The target is a membrane-bound protein from Bastillevirus, possibly just one domain of it.

Target sequence: MNGIADLSKLEGYDELHKSVTVATFRDSSDPIRMEVALFEVVDGEAFVELFSKDEKDGDVVSIVLDEGKVDELIEALQKAKKLKEELYYVY

Starting nanobody, numbered sequentially along the chain: QVQLVETGGGLVQPGGSLRLSCTASGFTSNVSYMTWYRQAPGKQRELVAVIIIDLGIANYTDSVRGRFTISRDNTKNMVYLQMNSLKPEDTAVYYCNVGRRESWGQGTQVTVSS

Folding the sequences together gives this model.
């Protein structure tokens, strides 16, 4: 059973949202806040959420990823990191 | 900015029905799900129902399953909560939200009492 109370066992579990924020990112002095989270659809499956908020104007983006899209994003990020390090690295 | 307005609450007898509406105004870009929460006097706010828009999935907490239905109007930024077979324990202020931890509206009071 996916999504079984496993989230409730995790540090930082938010009982109100049935979620755990896994990571929070902010670009330098940019007002954009980004998060990767797990959330549980009530009594159901857990999903990965990409969340961003522009703290200046309150604009939000919330994207729920299925399992295949999570893997695709991981691969894309690894590729981007490798290219940056090998081709465009700047000291 | 996202502004949330809940309407449709009221006083009903046990077994009655109400339909709540949630209007999200302002810029809402690419949010994947909307939720209804409720908060009874002296209790913590709890999640009631969620709809994941792009996956076509709706789900509910056990205490309302089979009695409440979350839905949305595809042509409007509106989400509904149809509440049937209401019970006194459903008495609460009901809130909607876009994603999680967004700003909260003032909510709409639902009171189920004979």
């Amino acid at each position: 059973m996916n999504g079984i109370a496993d989230l409730s066992k995790l540090e930082g579990y938010d009982e109100l949202h049935k979620s755990v924020t896994v990571a929070t990112f902010r670009d330098s002095s940019d007002p954009i806040r980004m998060e990767v989270a797990l959330f549980e659809v009530v009594d159901g499956e857990a999903f990965v959420e990409l969340f961003s908020k522009d703290e200046k104007d309150g604009d939000v983006v919330s994207i729920v990823l299925d399992e295949g899209k999570v893997d695709e994003l991981i691969e894309a990020l690894q590729k981007a990191k490798k290219l940056k390090e090998e081709l465009y690295y700047v000291y | 900015q996202v502004q949330l307005v809940e309407t449709g609450g009221g006083l009903v007898q046990p077994g009655g029905s109400l339909r709540l509406s949630c209007t999200a105004s302002g810029f809402t870009s690419n949010v994947s799900y909307m939720t209804w929460y409720r908060q009874a006097p002296g209790k913590q706010r709890e999640l009631v129902a969620v709809i994941i828009i792009d996956l076509g999935i709706a789900n509910y907490t056990d205490s309302v399953r089979g009695r409440f239905t979350i839905s949305r109007d595809n042509t409007k930024n509106m989400v509904y909560l149809q509440m049937n077979s209401l019970k006194p324990e459903d008495t609460a202020v009901y809130y909607c939200n876009v994603g999680r931890r967004e700003s909260w509206g003032q909510g709409t009071q639902v009171t189920v009492s004979s």

Every structure and binding outcome here comes from computer prediction, not measurement.

## Variant 1: N30M/L55W

The predicted verdict on N30M/L55W was neutral against the template, meaning the best design so far, here the starting nanobody. The mutations put larger hydrophobic side chains into the binding loops CDR1 and CDR2. Neither design settled reliably on the target, and the template stayed.

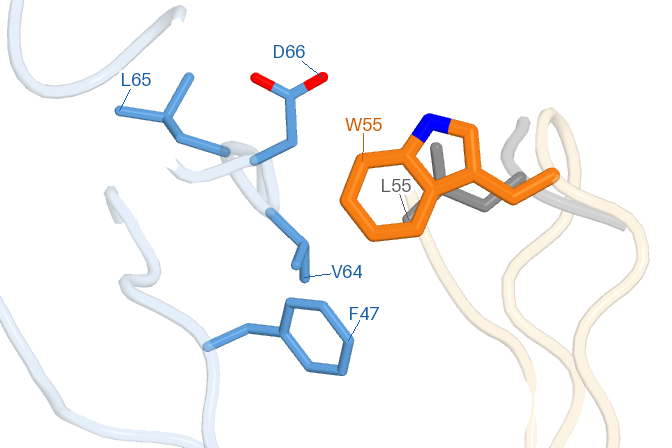
L55W near target F47, V64, L65 and D66, with the old side chain gray, the new one orange and target residues blue. The close-ups each come from a single predicted structure, whose polar contacts are dashed; the text counts only contacts that most of the models share.

## Variant 2: N30A/S32L

N30A/S32L reduced predicted target engagement and was dropped. Both mutations removed polar groups from CDR1, but without a trustworthy pose, contacts could not explain the loss.

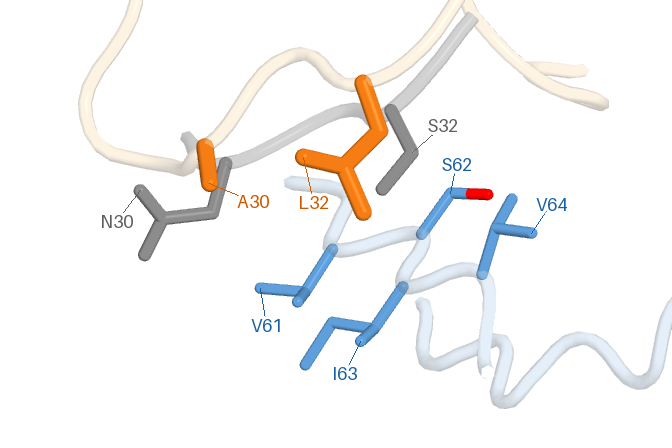
N30A/S32L beside target V61, S62, I63 and V64.

## Variant 3: S32A/V50D/L55V/R100S

The S32A/V50D/L55V/R100S variant showed essentially unchanged binding in the prediction. It touched all three loops, adding an acid to CDR2 and removing a positive charge from CDR3. Its placement remained uncertain, and the template stayed.

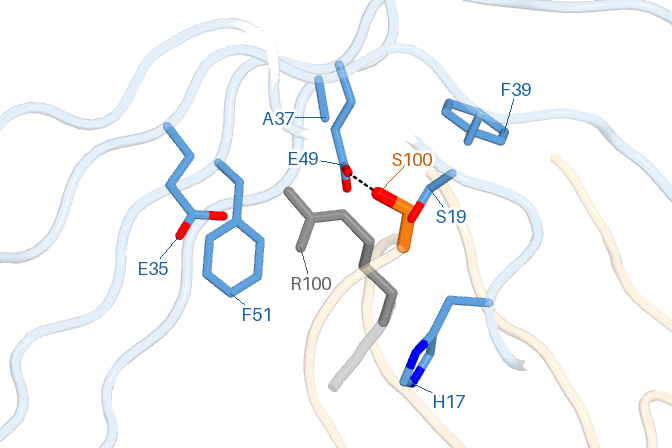
R100S near target E35, E49 and F51.

## Variant 4: N30L/G99Y

Predicted binding by N30L/G99Y resembled that of the template. A leucine in CDR1 and an aromatic ring in CDR3 offered more surface to bury, but no dependable interface emerged and neither was kept.

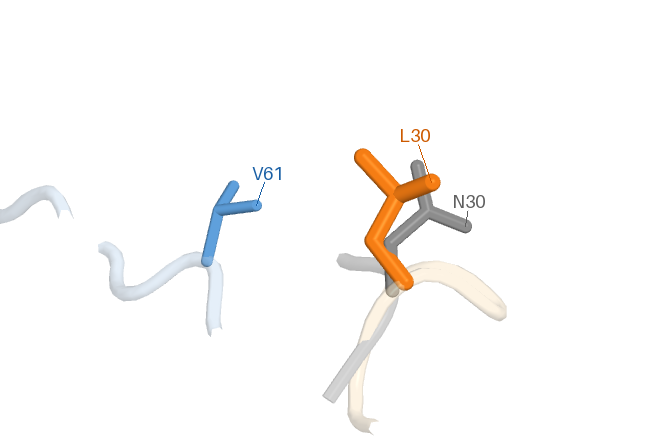
N30L beside target V61.

## Variant 5: L55F/R100K

With L55F/R100K, the modelled hold on the target was looser. CDR2 gained a ring, while CDR3 kept its charge but lost arginine's broad hydrogen-bonding tip. The pose was too uncertain to blame either mutation, and both were discarded.

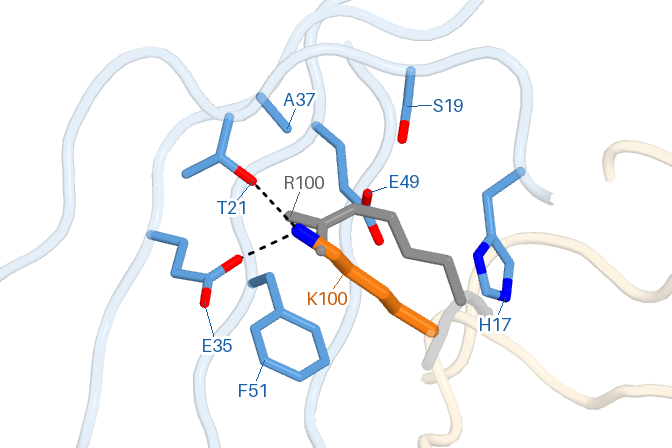
R100K near target T21, E35, E49 and F51.

## Variant 6: Y33M/I57P

All told, Y33M/I57P was expected to bind more weakly. It removed a ring from CDR1 and constrained the CDR2 backbone with proline. There were again no reliable contacts to interpret, and the template stayed.

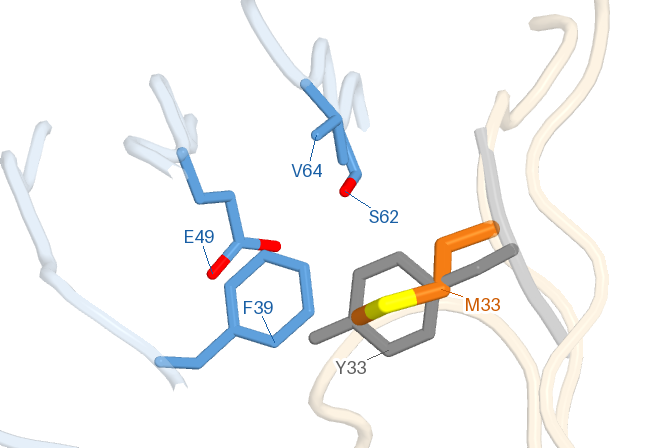
Y33M near target F39, E49, S62 and V64.

## Variant 7: N30G/G99D/R100Q/E102P

N30G/G99D/R100Q/E102P came out as a predicted loss. It added flexibility to CDR1, rearranged the charges of CDR3 and put a proline there. This variant also lacked a clear docking position and was set aside.

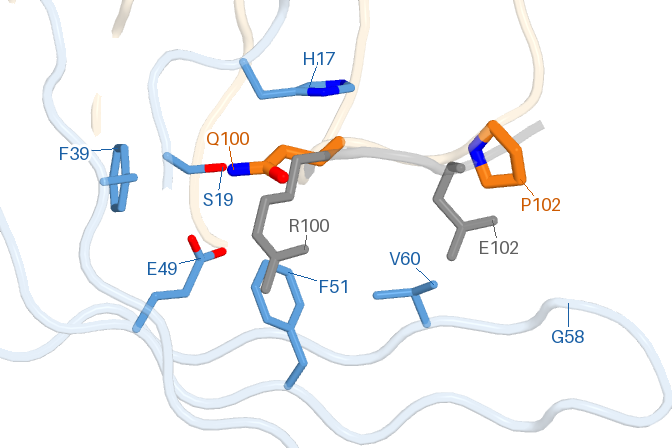
R100Q/E102P near target H17, E49, F51 and V60.

## Variant 8: N30S/V31I/V50G/R101N

N30S/V31I/V50G/R101N improved predicted engagement and became the template. A credible pose now appeared. In CDR1, I31 rested against target V60 and S62, while S30 grazed target V61 and S62. G50 in CDR2 lightly touched target V41 and V42, and N101 in CDR3 brushed target H17, F51, K53 and V60.

Removing R101 may have avoided repulsion from target K53, and the smaller G50 may have let the surfaces approach. Since all four mutations arrived together, none could claim the credit.

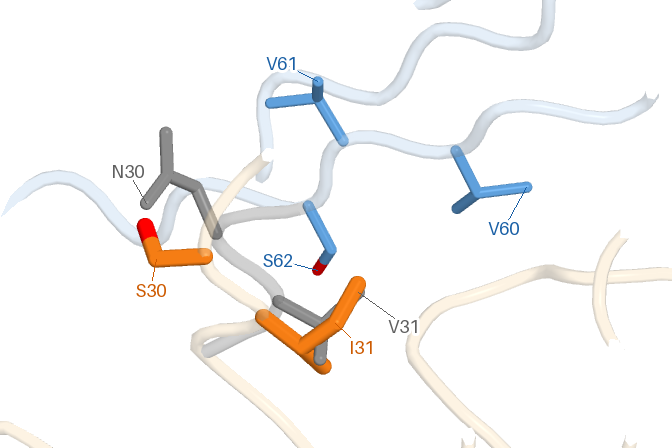
N30S/V31I against target V60, V61 and S62.

## Variant 9: I31H/S32L/N59R/R100Q

The I31H/S32L/N59R/R100Q variant showed poorer predicted binding and was dropped. The pose became unreliable, and every replaced residue had been making contacts. Besides the packing of I31, binder S32 had hydrogen-bonded to the backbone of target S62 and V64, and binder N59 to that of target V41.

Binder R100 had formed a salt bridge with target E35, hydrogen-bonded to target S19 and T21, and lain against target E49 and F51. Glutamine is shorter and uncharged, so it plausibly suited this acidic patch less well.

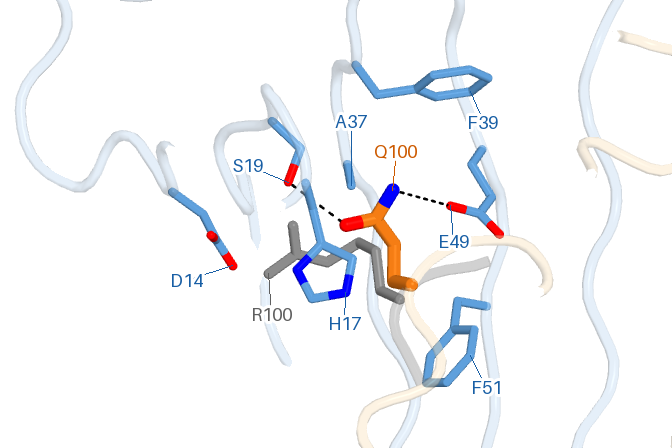
R100Q near target H17, S19, E49 and F51.

## Variant 10: F27L/Y33D

Predicted binding by F27L/Y33D trailed that of the template, which stayed. Both CDR1 rings were removed, and the pose again became uncertain. Binder F27 had only skimmed target D59 and V60, whereas Y33 had packed against target F39 and V41. A short, charged aspartate is a poor match for such a hydrophobic patch, making Y33D the likelier culprit.

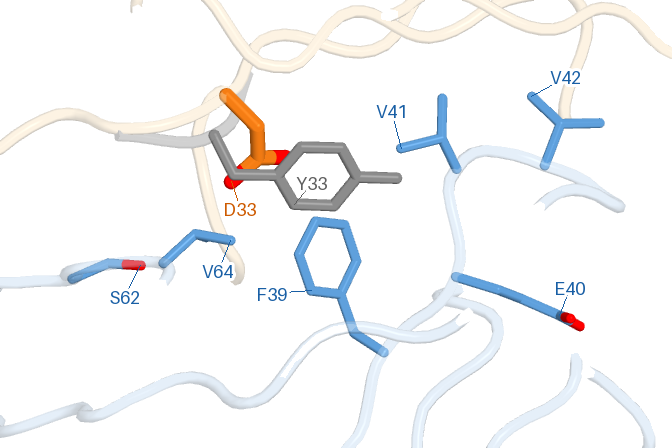
Y33D near target F39, E40, V41 and V42.

## Variant 11: S29I/S30L

S29I/S30L left the modelled hold neither tighter nor looser, and was not kept. In CDR1, L30 gained a backbone hydrogen bond with target S62 and leaned on target I63. However, I29 only grazed target V60 and V61, where serine had sat snugly against V61, and binder S32 lost its bond to target V64. These gains and losses may have cancelled.

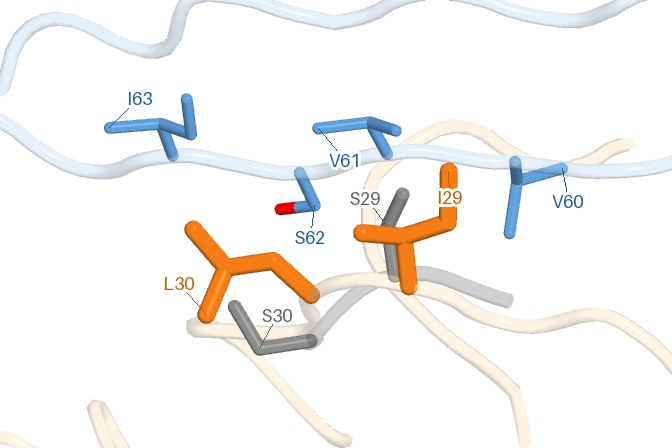
S29I/S30L along target V60, V61, S62 and I63.

## Variant 12: S30V/S32D

Overall, S30V/S32D was predicted to bind more strongly, and it became the template. Binder V30 made a backbone-to-backbone hydrogen bond with target S62. D32 preserved serine's backbone pairing with S62, its bond to the V64 backbone and its packing on target I63 and V64.

CDR1 thus lay along a target strand, bonded at both positions. Having the bond at 30 without giving up the one to V64 may explain why this variant fared better than S29I/S30L.

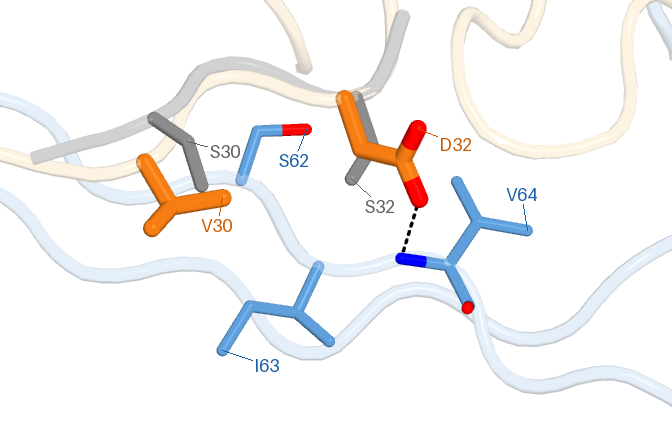
S30V/S32D beside target S62, I63 and V64.

## Variant 13: V30S/E102D

The verdict on V30S/E102D was a large predicted loss, so the template stayed. The local contacts hardly explained it. Binder S30 retained the backbone bond with target S62, and D102 in CDR3, like glutamate before it, formed salt bridges with target R33 and K53 while sitting near target E55.

Farther away, binder V2 lost its contacts with target D57, G58 and D59. Perhaps the shorter acid kept its bridges only by shifting the nanobody.

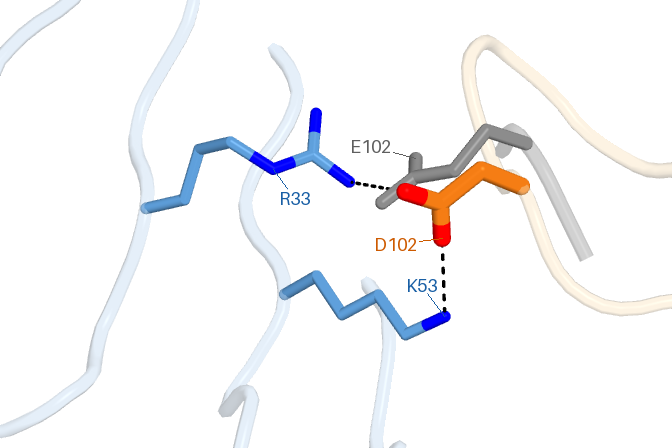
E102D facing target R33 and K53.

## Variant 14: V30S/G99S

V30S/G99S lowered predicted engagement and was discarded. In CDR3, where glycine had made only glancing contact, S99 hydrogen-bonded to target E49 and packed against target F51. Binder R100 also gained a salt bridge to E49.

However, S30 lost the backbone bond to target S62, and binder Q1 and V2 lost contacts with target D57 and G58. Those losses may have outweighed the gains in CDR3.

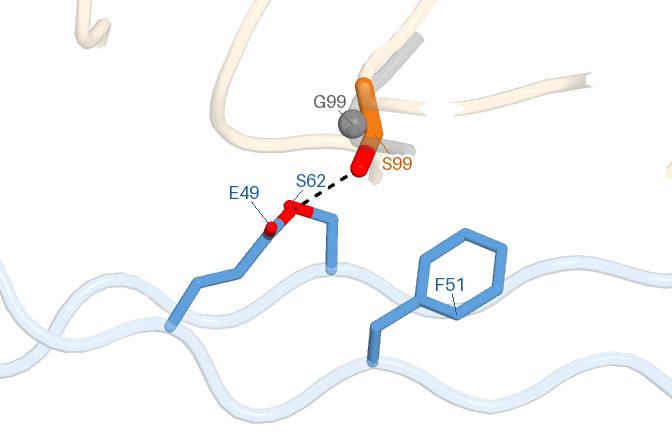
G99S near target E49, F51 and S62.

## Variant 15: V30S/D54N

The V30S/D54N variant showed better predicted binding and became the template. This time binder S30 held its backbone bond with target S62. In CDR2, D54 had had no lasting contact, while N54 hydrogen-bonded to the backbone of target V64.

Unlike aspartate, asparagine can donate a hydrogen bond, and it brings no negative charge to an acidic target. V30S had also appeared in two losing variants, so D54N was the likelier source of the gain, though it was never tested alone.

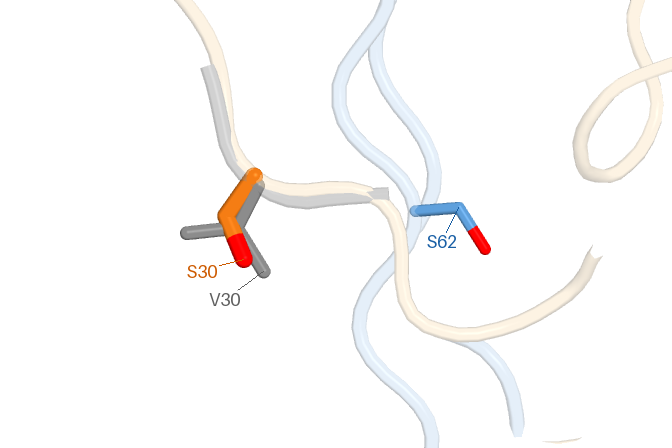
V30S beside target S62.

## Variant 16: A58T/G99S

Predicted binding by A58T/G99S surpassed that of the template, and both mutations were carried forward. Position 58 in CDR2 made no steady contact as either residue. Binder S99 again bonded to target E49 and packed on target F51. Binder R100 gained the E49 salt bridge and packing on target H17 and S19, while giving up its hydrogen bond to S19.

Unlike in variant 14, the backbone bond at binder position 30 survived. The value of G99S therefore seemed to depend on context, although T58 may have helped indirectly.

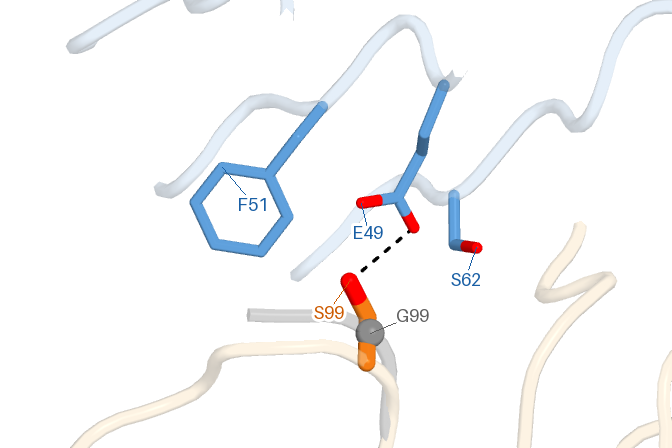
G99S against target E49, F51 and S62.

## Variant 17: G26D/I51L/S99V/N101F

With G26D/I51L/S99V/N101F, the modelled hold was much looser, and the template stayed. In CDR1, D26 put a negative charge near target D59, while position 51 in CDR2 still made no steady contact.

In CDR3, V99 lost serine's bond to target E49 and its packing on target F51. F101 still rested on target V60 but lacked the hydrogen bonds N101 had made with target H17 and K53. Charge repulsion and lost polar contacts could both have contributed.

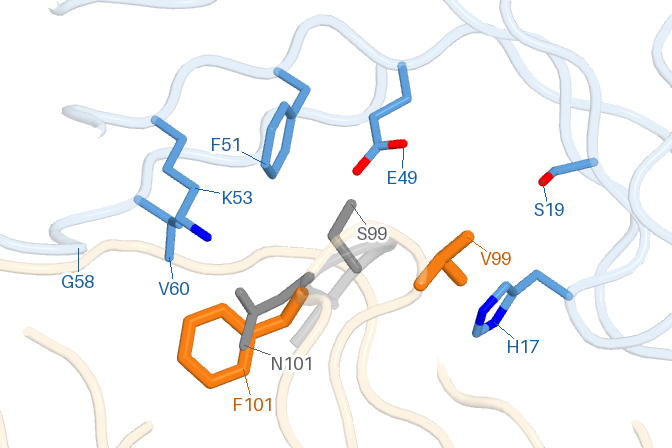
S99V/N101F near target H17, E49, F51, K53 and V60.

## What this target wants

The best design was variant 16, predicted to bind far better than the start and with a confident interface. It carried N30S/V31I/S32D/V50G/D54N/A58T/G99S/R101N.

Final sequence: QVQLVETGGGLVQPGGSLRLSCTASGFTSSIDYMTWYRQAPGKQRELVAGIIINLGITNYTDSVRGRFTISRDNTKNMVYLQMNSLKPEDTAVYYCNVSRNESWGQGTQVTVSS

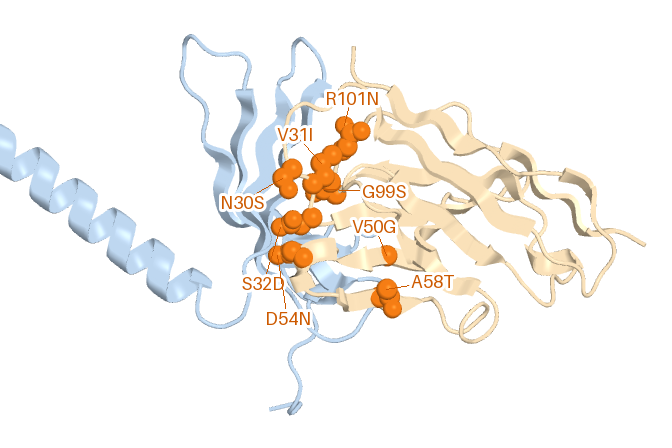
The final complex, with the target pale blue, the binder pale orange and side chains that differ from the start as orange spheres.

The predictions favor a CDR1 that pairs its backbone with target S62 through binder positions 30 and 32. Serine or valine served at 30, and a small polar residue at 32 also reached the target V64 backbone, as did asparagine at binder position 54. Nearby, binder Y33, I52, L55 and I57 supplied hydrophobic cover for the patch formed by target F39, V41, F47 and V64. Binder F27 lay on target D59 and V60, and binder N59 bonded to target V41 and D43.

In CDR3, the predictions favor matched polar groups: serine at 99 for target E49, arginine at 100 for target E35 and E49, asparagine at 101 for target H17 and K53, and glutamate at 102 for target R33 and K53.

They argue against leucine at binder position 32, acids at 26 or 33, a shorter acid at 102, and hydrophobic replacements for S99 and N101. Each came with other mutations, so these warnings remain inferences.